# A minibinder for the biotin carboxyl carrier protein of Lactobacillaceae

A loop lysine flanked by methionines is the most distinctive residue of this site. It is the biotin attachment point of the target, the biotin carboxyl carrier protein of acetyl-CoA carboxylase from Lactobacillaceae.

Target sequence: MELKDIQNLMDQFEDSNVRELKIDDDNFHLYLSKNKKNNAVSVNKENTNPSTETTPAKTVSEKQTPPTENDAAIKAPIVGVVYLQAKPNQPPYVKVGDHIKAGDTVCVIEAMKMMTEVKSKIAGTVTAINVDNEDLVEVDQPLISVKED

Starting minibinder, 63 residues: SSYYKRLLGYIYFMFKMAKKYKDSDEDYIIKDGKNELYIINTREATRLFLKIDGRLVVQMIAN

In silico complex, binder last:
Amino acid sequence: MELKDIQNLMDQFEDSNVRELKIDDDNFHLYLSKNKKNNAVSVNKENTNPSTETTPAKTVSEKQTPPTENDAAIKAPIVGVVYLQAKPNQPPYVKVGDHIKAGDTVCVIEAMKMMTEVKSKIAGTVTAINVDNEDLVEVDQPLISVKED
Amino acid sequence: SSYYKRLLGYIYFMFKMAKKYKDSDEDYIIKDGKNELYIINTREATRLFLKIDGRLVVQMIAN
Repeated sequence: MELKDIQNLMDQFEDSNVRELKIDDDNFHLYLSKNKKNNAVSVNKENTNPSTETTPAKTVSEKQTPPTENDAAIKAPIVGVVYLQAKPNQPPYVKVGDHIKAGDTVCVIEAMKMMTEVKSKIAGTVTAINVDNEDLVEVDQPLISVKED
Repeated sequence: SSYYKRLLGYIYFMFKMAKKYKDSDEDYIIKDGKNELYIINTREATRLFLKIDGRLVVQMIAN
């Protein structure tokens, strides 16, 4: 990506109804925002976070294939934007380790200016939250992993 | 290179779609081979998501 291409993007962004633009490609990262009517180019140095966390949150090792144990998944019923909490300033509906029951709301999906609650059809313990707040989700995409019981 | 030239073409197309659909109450998925553009209208904004070969590469928030 040449400097002229970035300048042209900034000009197009300024002239558009787009207030935020984020590009995340393997070798190119760009964030533009109309916060003060300035074209602030936030090419963040991604602080080298080569996952040097000495406490690997999940050691994904192929030492062993998963046994016959089946984690179930609560899946997206529609395409849209997912929210893990009812309101921006509230705690999430669920966290890893929480016990949930059938009928419990675990997240919401916004599409077509409508909010759709996603309810668990199963009871069990949450083992993973597979999405981040405000992610795009697709039909049948696993949202929350549950050890049924 | 030719990849980034194509990516720029998608980004300019996304600017056009953000303008075209800014007041819509519907959502749209536009496909071009393995590439997909999602246009999701929320109550606060129109959000656009470009996936290239299954990877989310570009996001826009528009009003």

Every structure and outcome here reflects a computational prediction of the interface, with nothing measured at the bench.

In the starting design, the binder's first helix lay against the target's N-terminal helix, and its fourth strand paired with the target's backbone between R19 and D24. Its second and third strands covered target V79, G80, V81 and L136 and reached that lysine, K113. Each round tested a mutation on the working design, meaning the best design up to that point.

## Round 1: K19R

K19R, in the binder's first helix, left predicted binding essentially unchanged. The lysine had only grazed target N17, whereas arginine formed a hydrogen bond to the backbone of target D15. The new bond brought no evident advantage, and lysine stayed.

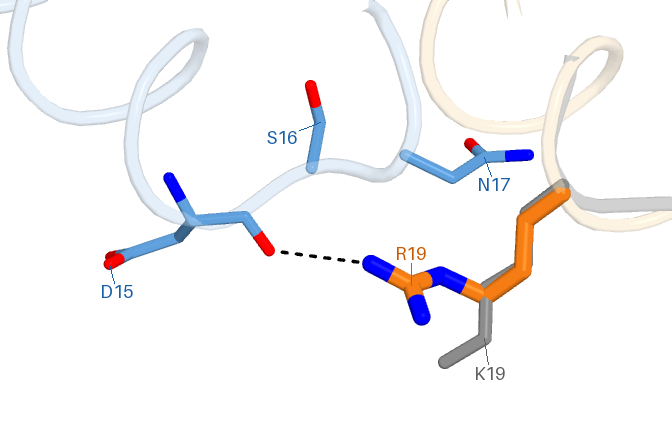
K19R is shown with the old side chain in gray, the new one in orange and target D15, S16 and N17 in blue. Here and below, any dashes link polar atoms that lie close in one sampled model; the text follows the consensus of the predictions, so the two can differ.

## Round 2: R55K

With R55K in the fourth strand, the design was predicted to bind about as tightly as before. Arginine had formed salt bridges with target D25 and D26, and lysine kept only the one to D26. Either positive side chain appeared adequate beside this acidic pair, and the mutation was not kept.

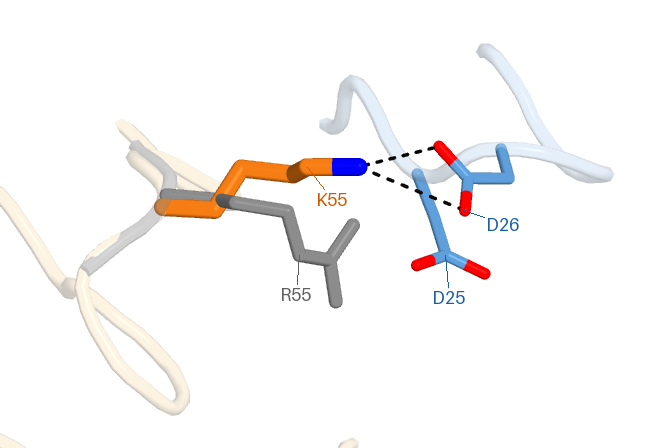
R55K is shown beside target D25 and D26.

## Round 3: Q59E

Q59E, also in the fourth strand, gave a comparable predicted binder and was set aside. Both residues paired with target K22 through the backbone, which needs no particular side chain. The added negative charge made no salt bridge with that lysine.

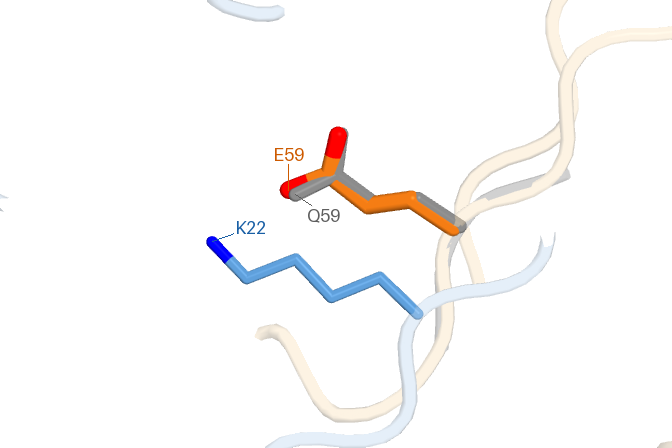
Q59E is shown with target K22.

## Round 4: A62K

Predicted binding was reduced by A62K, at the end of the fourth strand. Alanine had nestled against target N17 and V18, but lysine only brushed those residues and target R19. Binder N63 also lost a backbone hydrogen bond to target N17. The long, charged side chain probably fitted poorly where a methyl group had allowed a close approach, and alanine was retained.

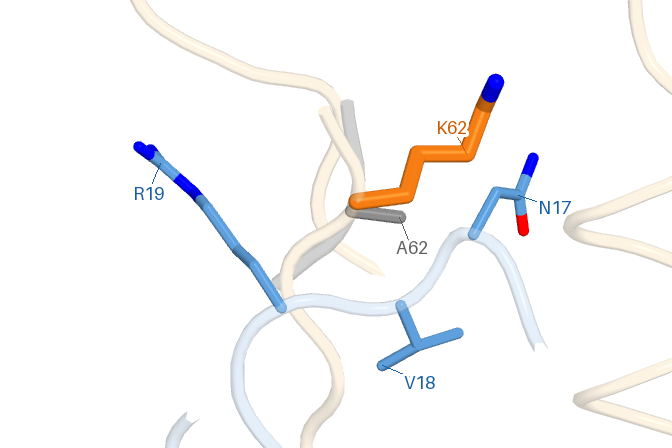
A62K is shown near target N17, V18 and R19.

## Round 5: N41Q

N41Q, in the second strand, produced a better predicted binder, which became the working design. Like asparagine, glutamine made backbone hydrogen bonds with target M112 and K113 and rested against K113. It offers the same amide on a slightly longer arm, but the unchanged contacts do not explain the gain.

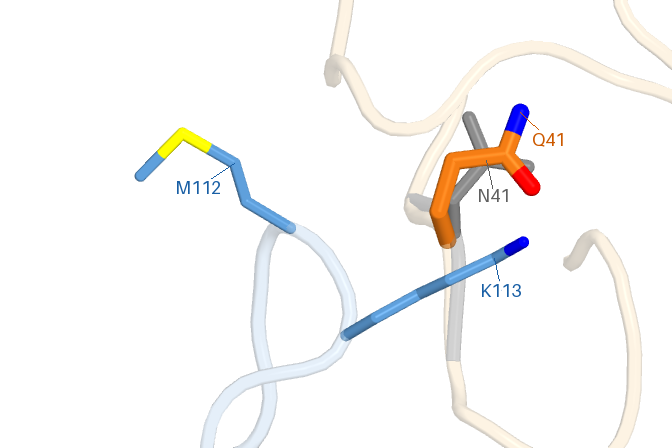
N41Q is shown beside target M112 and K113.

## Round 6: V58L

The fourth-strand mutation V58L made little difference to predicted binding and was dropped. Leucine lay against target I23, as valine had. In the binder's helix, F15 gained contact with target L21, I11 lost contact with target I23, and Y4 lost both its contact with target F28 and its hydrogen bond to target D25. The extra bulk seemed to rearrange the packing without improving it.

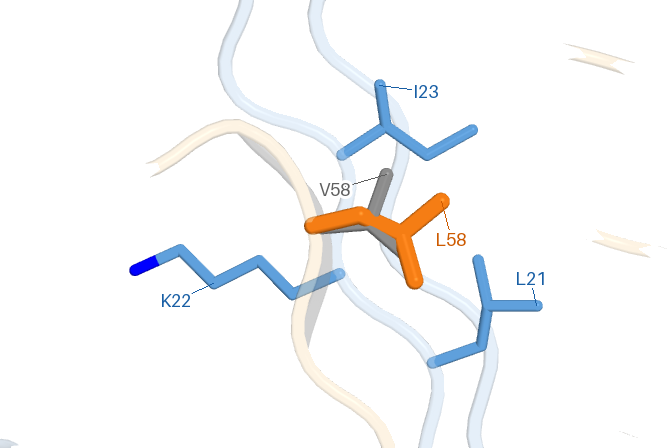
V58L is shown with target L21, K22 and I23.

## Round 7: V57Q

Predicted binding held steady with V57Q, in the same strand. Glutamine preserved the backbone pairing with target D24 but gave up valine's contact with target D25, which also lost its salt bridge to binder R55. The backbone pairing may be what matters most here. Valine remained.

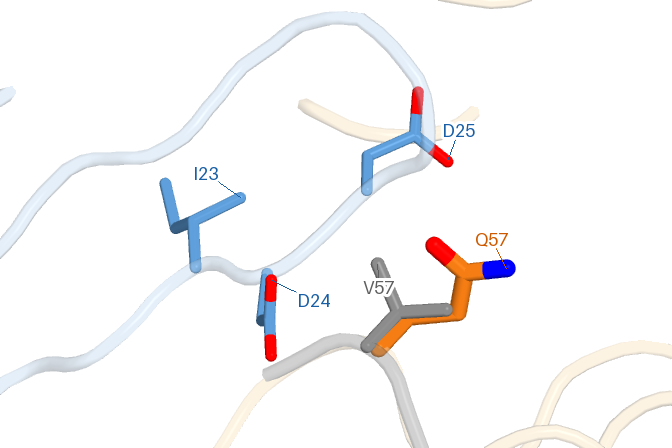
V57Q is shown alongside target I23, D24 and D25.

## Round 8: I29F

I29F, in the first strand, was neither a better nor a poorer predicted binder and was not adopted. Isoleucine had only skimmed target V79, and phenylalanine found no consistent partner, suggesting a position peripheral to the interface.

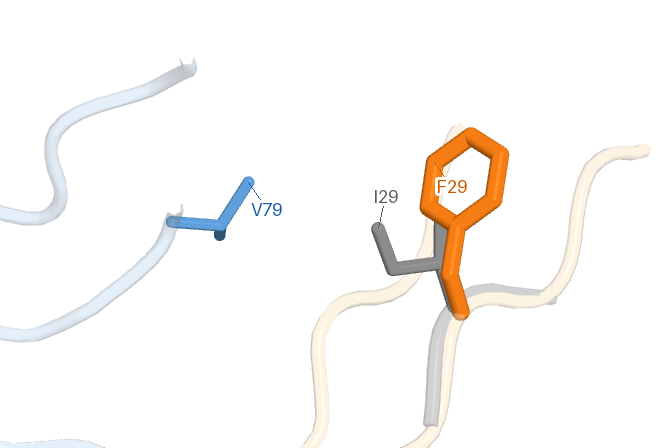
I29F is shown with target V79.

## Round 9: S2P

At the start of the first helix, S2P had no appreciable effect on predicted binding. Neither residue made lasting contact with the target, and proline is generally tolerated in a helix's first turn. The working design kept serine.

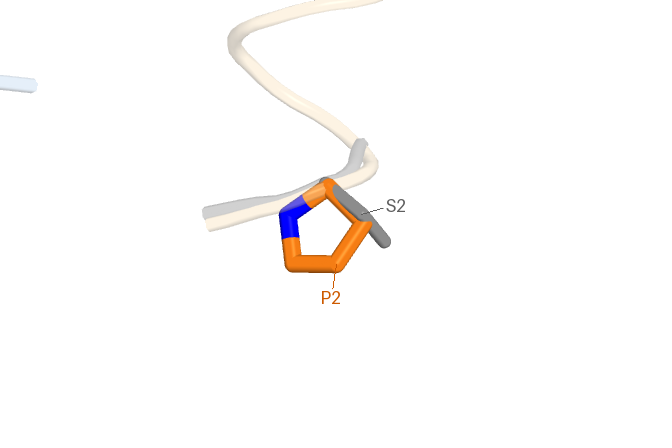
S2P is shown with no target residue near enough to draw.

## Round 10: N63D

N63D, at the binder's C-terminus, left predicted binding much as it was. Aspartate kept the backbone hydrogen bonds to target N17 and the packing against target R19, while a salt bridge replaced asparagine's hydrogen bond to R19. Water may weaken such a charge pair at a chain end. The mutation went no further.

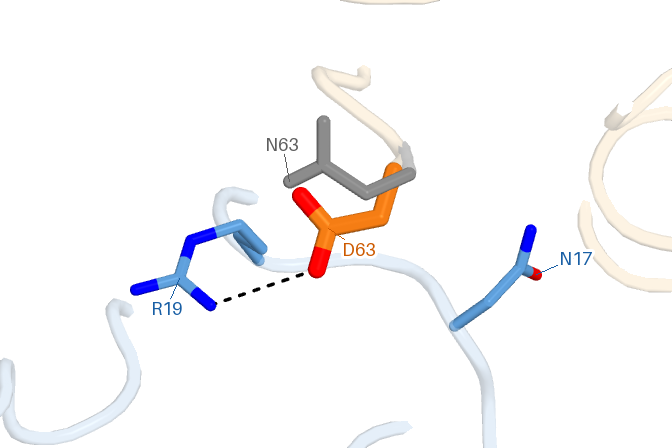
N63D is shown beside target N17 and R19.

## Round 11: Y38K

With Y38K in the second strand, the design was predicted to bind more weakly, so tyrosine stayed. The tyrosine had lain across target V79, L136 and E138 and hydrogen-bonded to E138. Lysine still touched V79 and L136 and formed a salt bridge with E138. That charge pair apparently could not compensate for replacing a broad ring with a thin, flexible chain over hydrophobic residues.

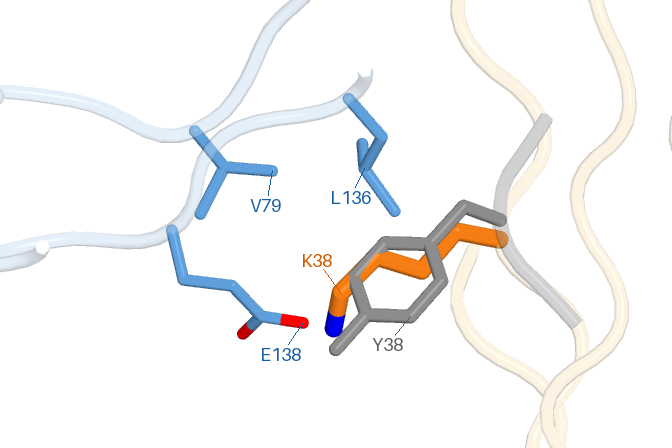
Y38K is shown with target V79, L136 and E138.

## Round 12: Y38F

Predicted binding was improved by Y38F, which joined N41Q in the working design. Phenylalanine kept the packing against target V79, L136 and E138 without tyrosine's hydrogen bond to E138. Elsewhere, binder R43 lost a salt bridge with target E110. Together with the lysine result, this suggested that the ring was the useful feature, and that the hydroxyl may have cost more to remove from water than its bond repaid.

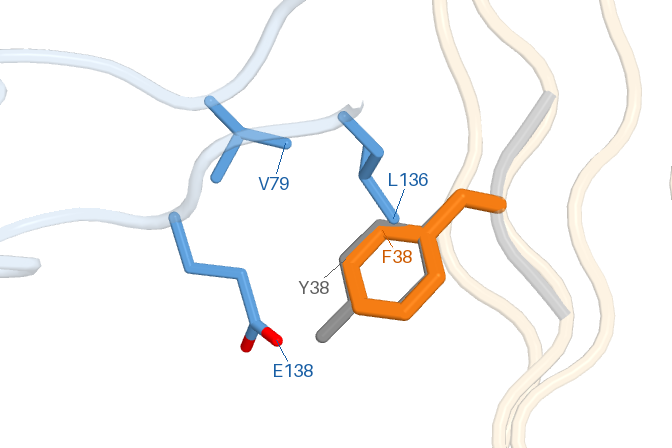
Y38F is shown beside target V79, L136 and E138.

## Round 13: Q59E

On the updated working design, Q59E again left predicted binding about the same and was not kept. Backbone pairing with target K22 persisted, supporting the inference that this fourth-strand position contributes mainly through its main chain.

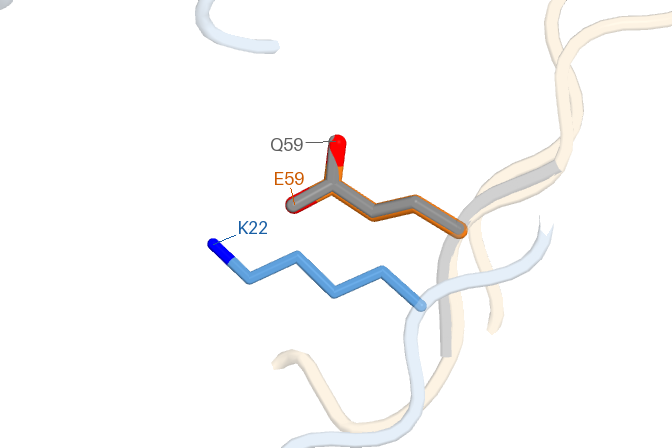
Q59E is shown next to target K22.

## Round 14: F38S

F38S gave a far poorer predicted binder and was rejected. Where phenylalanine had spanned target V79, L136 and E138, serine reached only L136. A small polar side chain probably left much of the hydrophobic patch uncovered, lacking even the aliphatic stretch that lysine had offered.

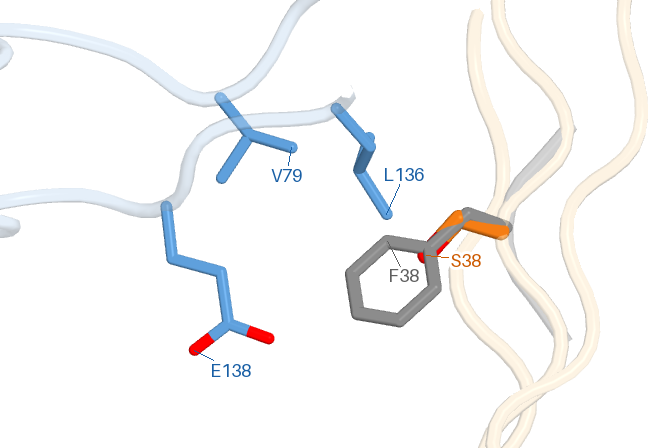
F38S is shown with target V79, L136 and E138.

## Round 15: I40V

The second-strand mutation I40V yielded a similar predicted binder. Valine kept isoleucine's contacts with target G80 and V81 but no longer reached target L136, while binder R43 regained its salt bridge with target E110. These changes may have offset each other, or both may have been minor. Isoleucine was retained.

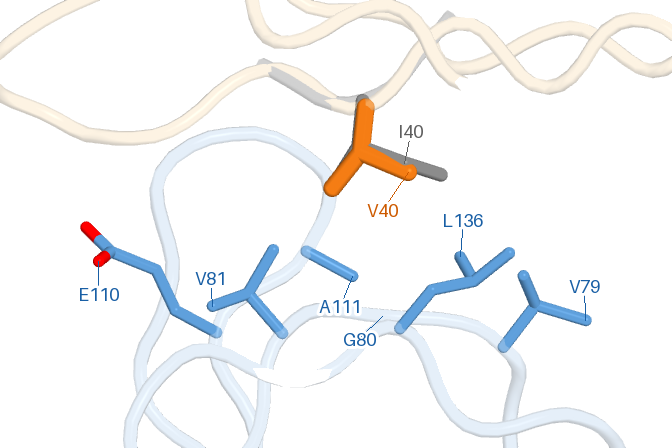
I40V is shown among target V79, G80, V81, E110, A111 and L136.

## Round 16: R55K

Predicted binding was once more essentially unchanged by R55K. This time the fourth-strand arginine had bridged only to target D25, and lysine bridged to target D26 instead. Either acidic partner seemed to serve, and arginine stayed.

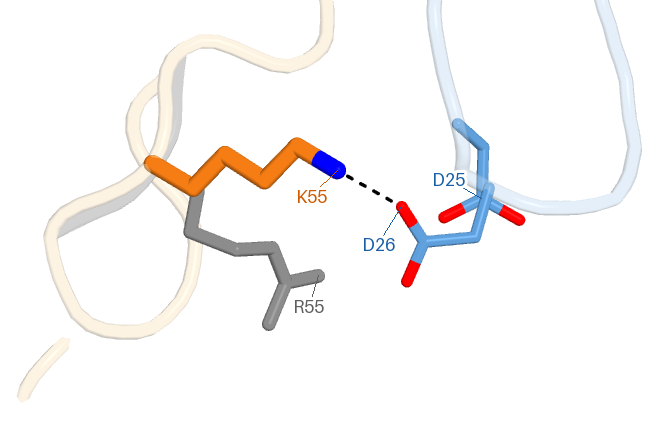
R55K is shown near target D25 and D26.

## Round 17: L7Y

With L7Y in the first helix, the design was predicted to bind about as well as before. Leucine had made only glancing contact with target D25, whereas tyrosine settled against target M1. However, binder Y3 lost its hydrogen bond and packing with target D25, and binder Y4 lost contact with target F28. The gain and losses may have balanced, and the mutation was not adopted.

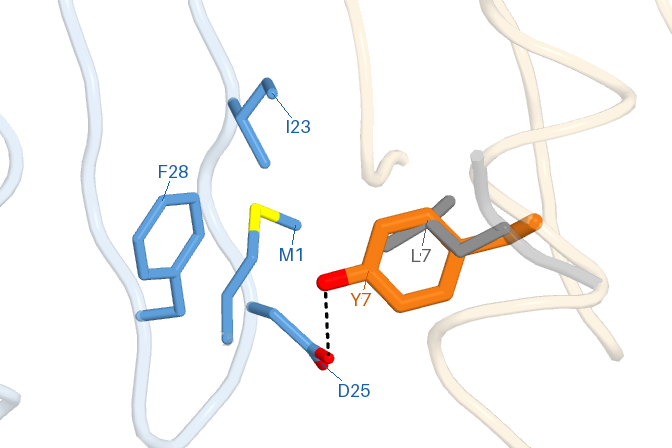
L7Y is shown with target M1, I23, D25 and F28.

## The design with N41Q and Y38F

The best design overall carried N41Q and Y38F. It was a better predicted binder than the starting design, and its interface was modelled with confidence.

Final sequence: SSYYKRLLGYIYFMFKMAKKYKDSDEDYIIKDGKNELFIIQTREATRLFLKIDGRLVVQMIAN

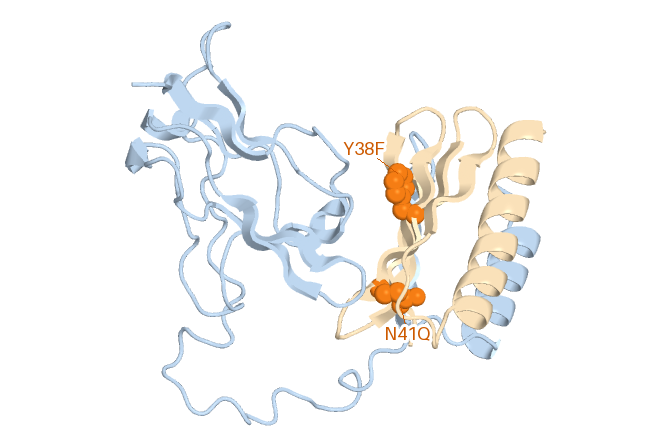
The whole final complex is shown with the target in pale blue, the binder in pale orange and the side chains changed by N41Q and Y38F as orange spheres.

## What this target wants from a binder

The predictions favor a nonpolar aromatic ring at binder position 38, over target V79, L136 and E138. Binder I40 and F49 covered the adjoining surface around target V81, with valine tolerated at 40. Beside target M112 and K113, glutamine was favored over asparagine at position 41, for reasons the contacts did not reveal.

On the target's N-terminal segment, the modelled interface rested on the hydrophobic and aromatic face of the binder's helix (Y4, L8, I11, Y12 and F15, none of them varied) and on backbone pairing through positions 57, 59, 61 and 63. The substitutions tried at 57, 59 and 63 were tolerated, and position 55 accepted either arginine or lysine.

The predictions argue against serine or lysine at 38, and against replacing the small alanine at 62 with a long, charged residue. They give no reason to trade close packing for a salt bridge: a new charge pair brought no benefit at 63 and did not make up for the lost ring at 38.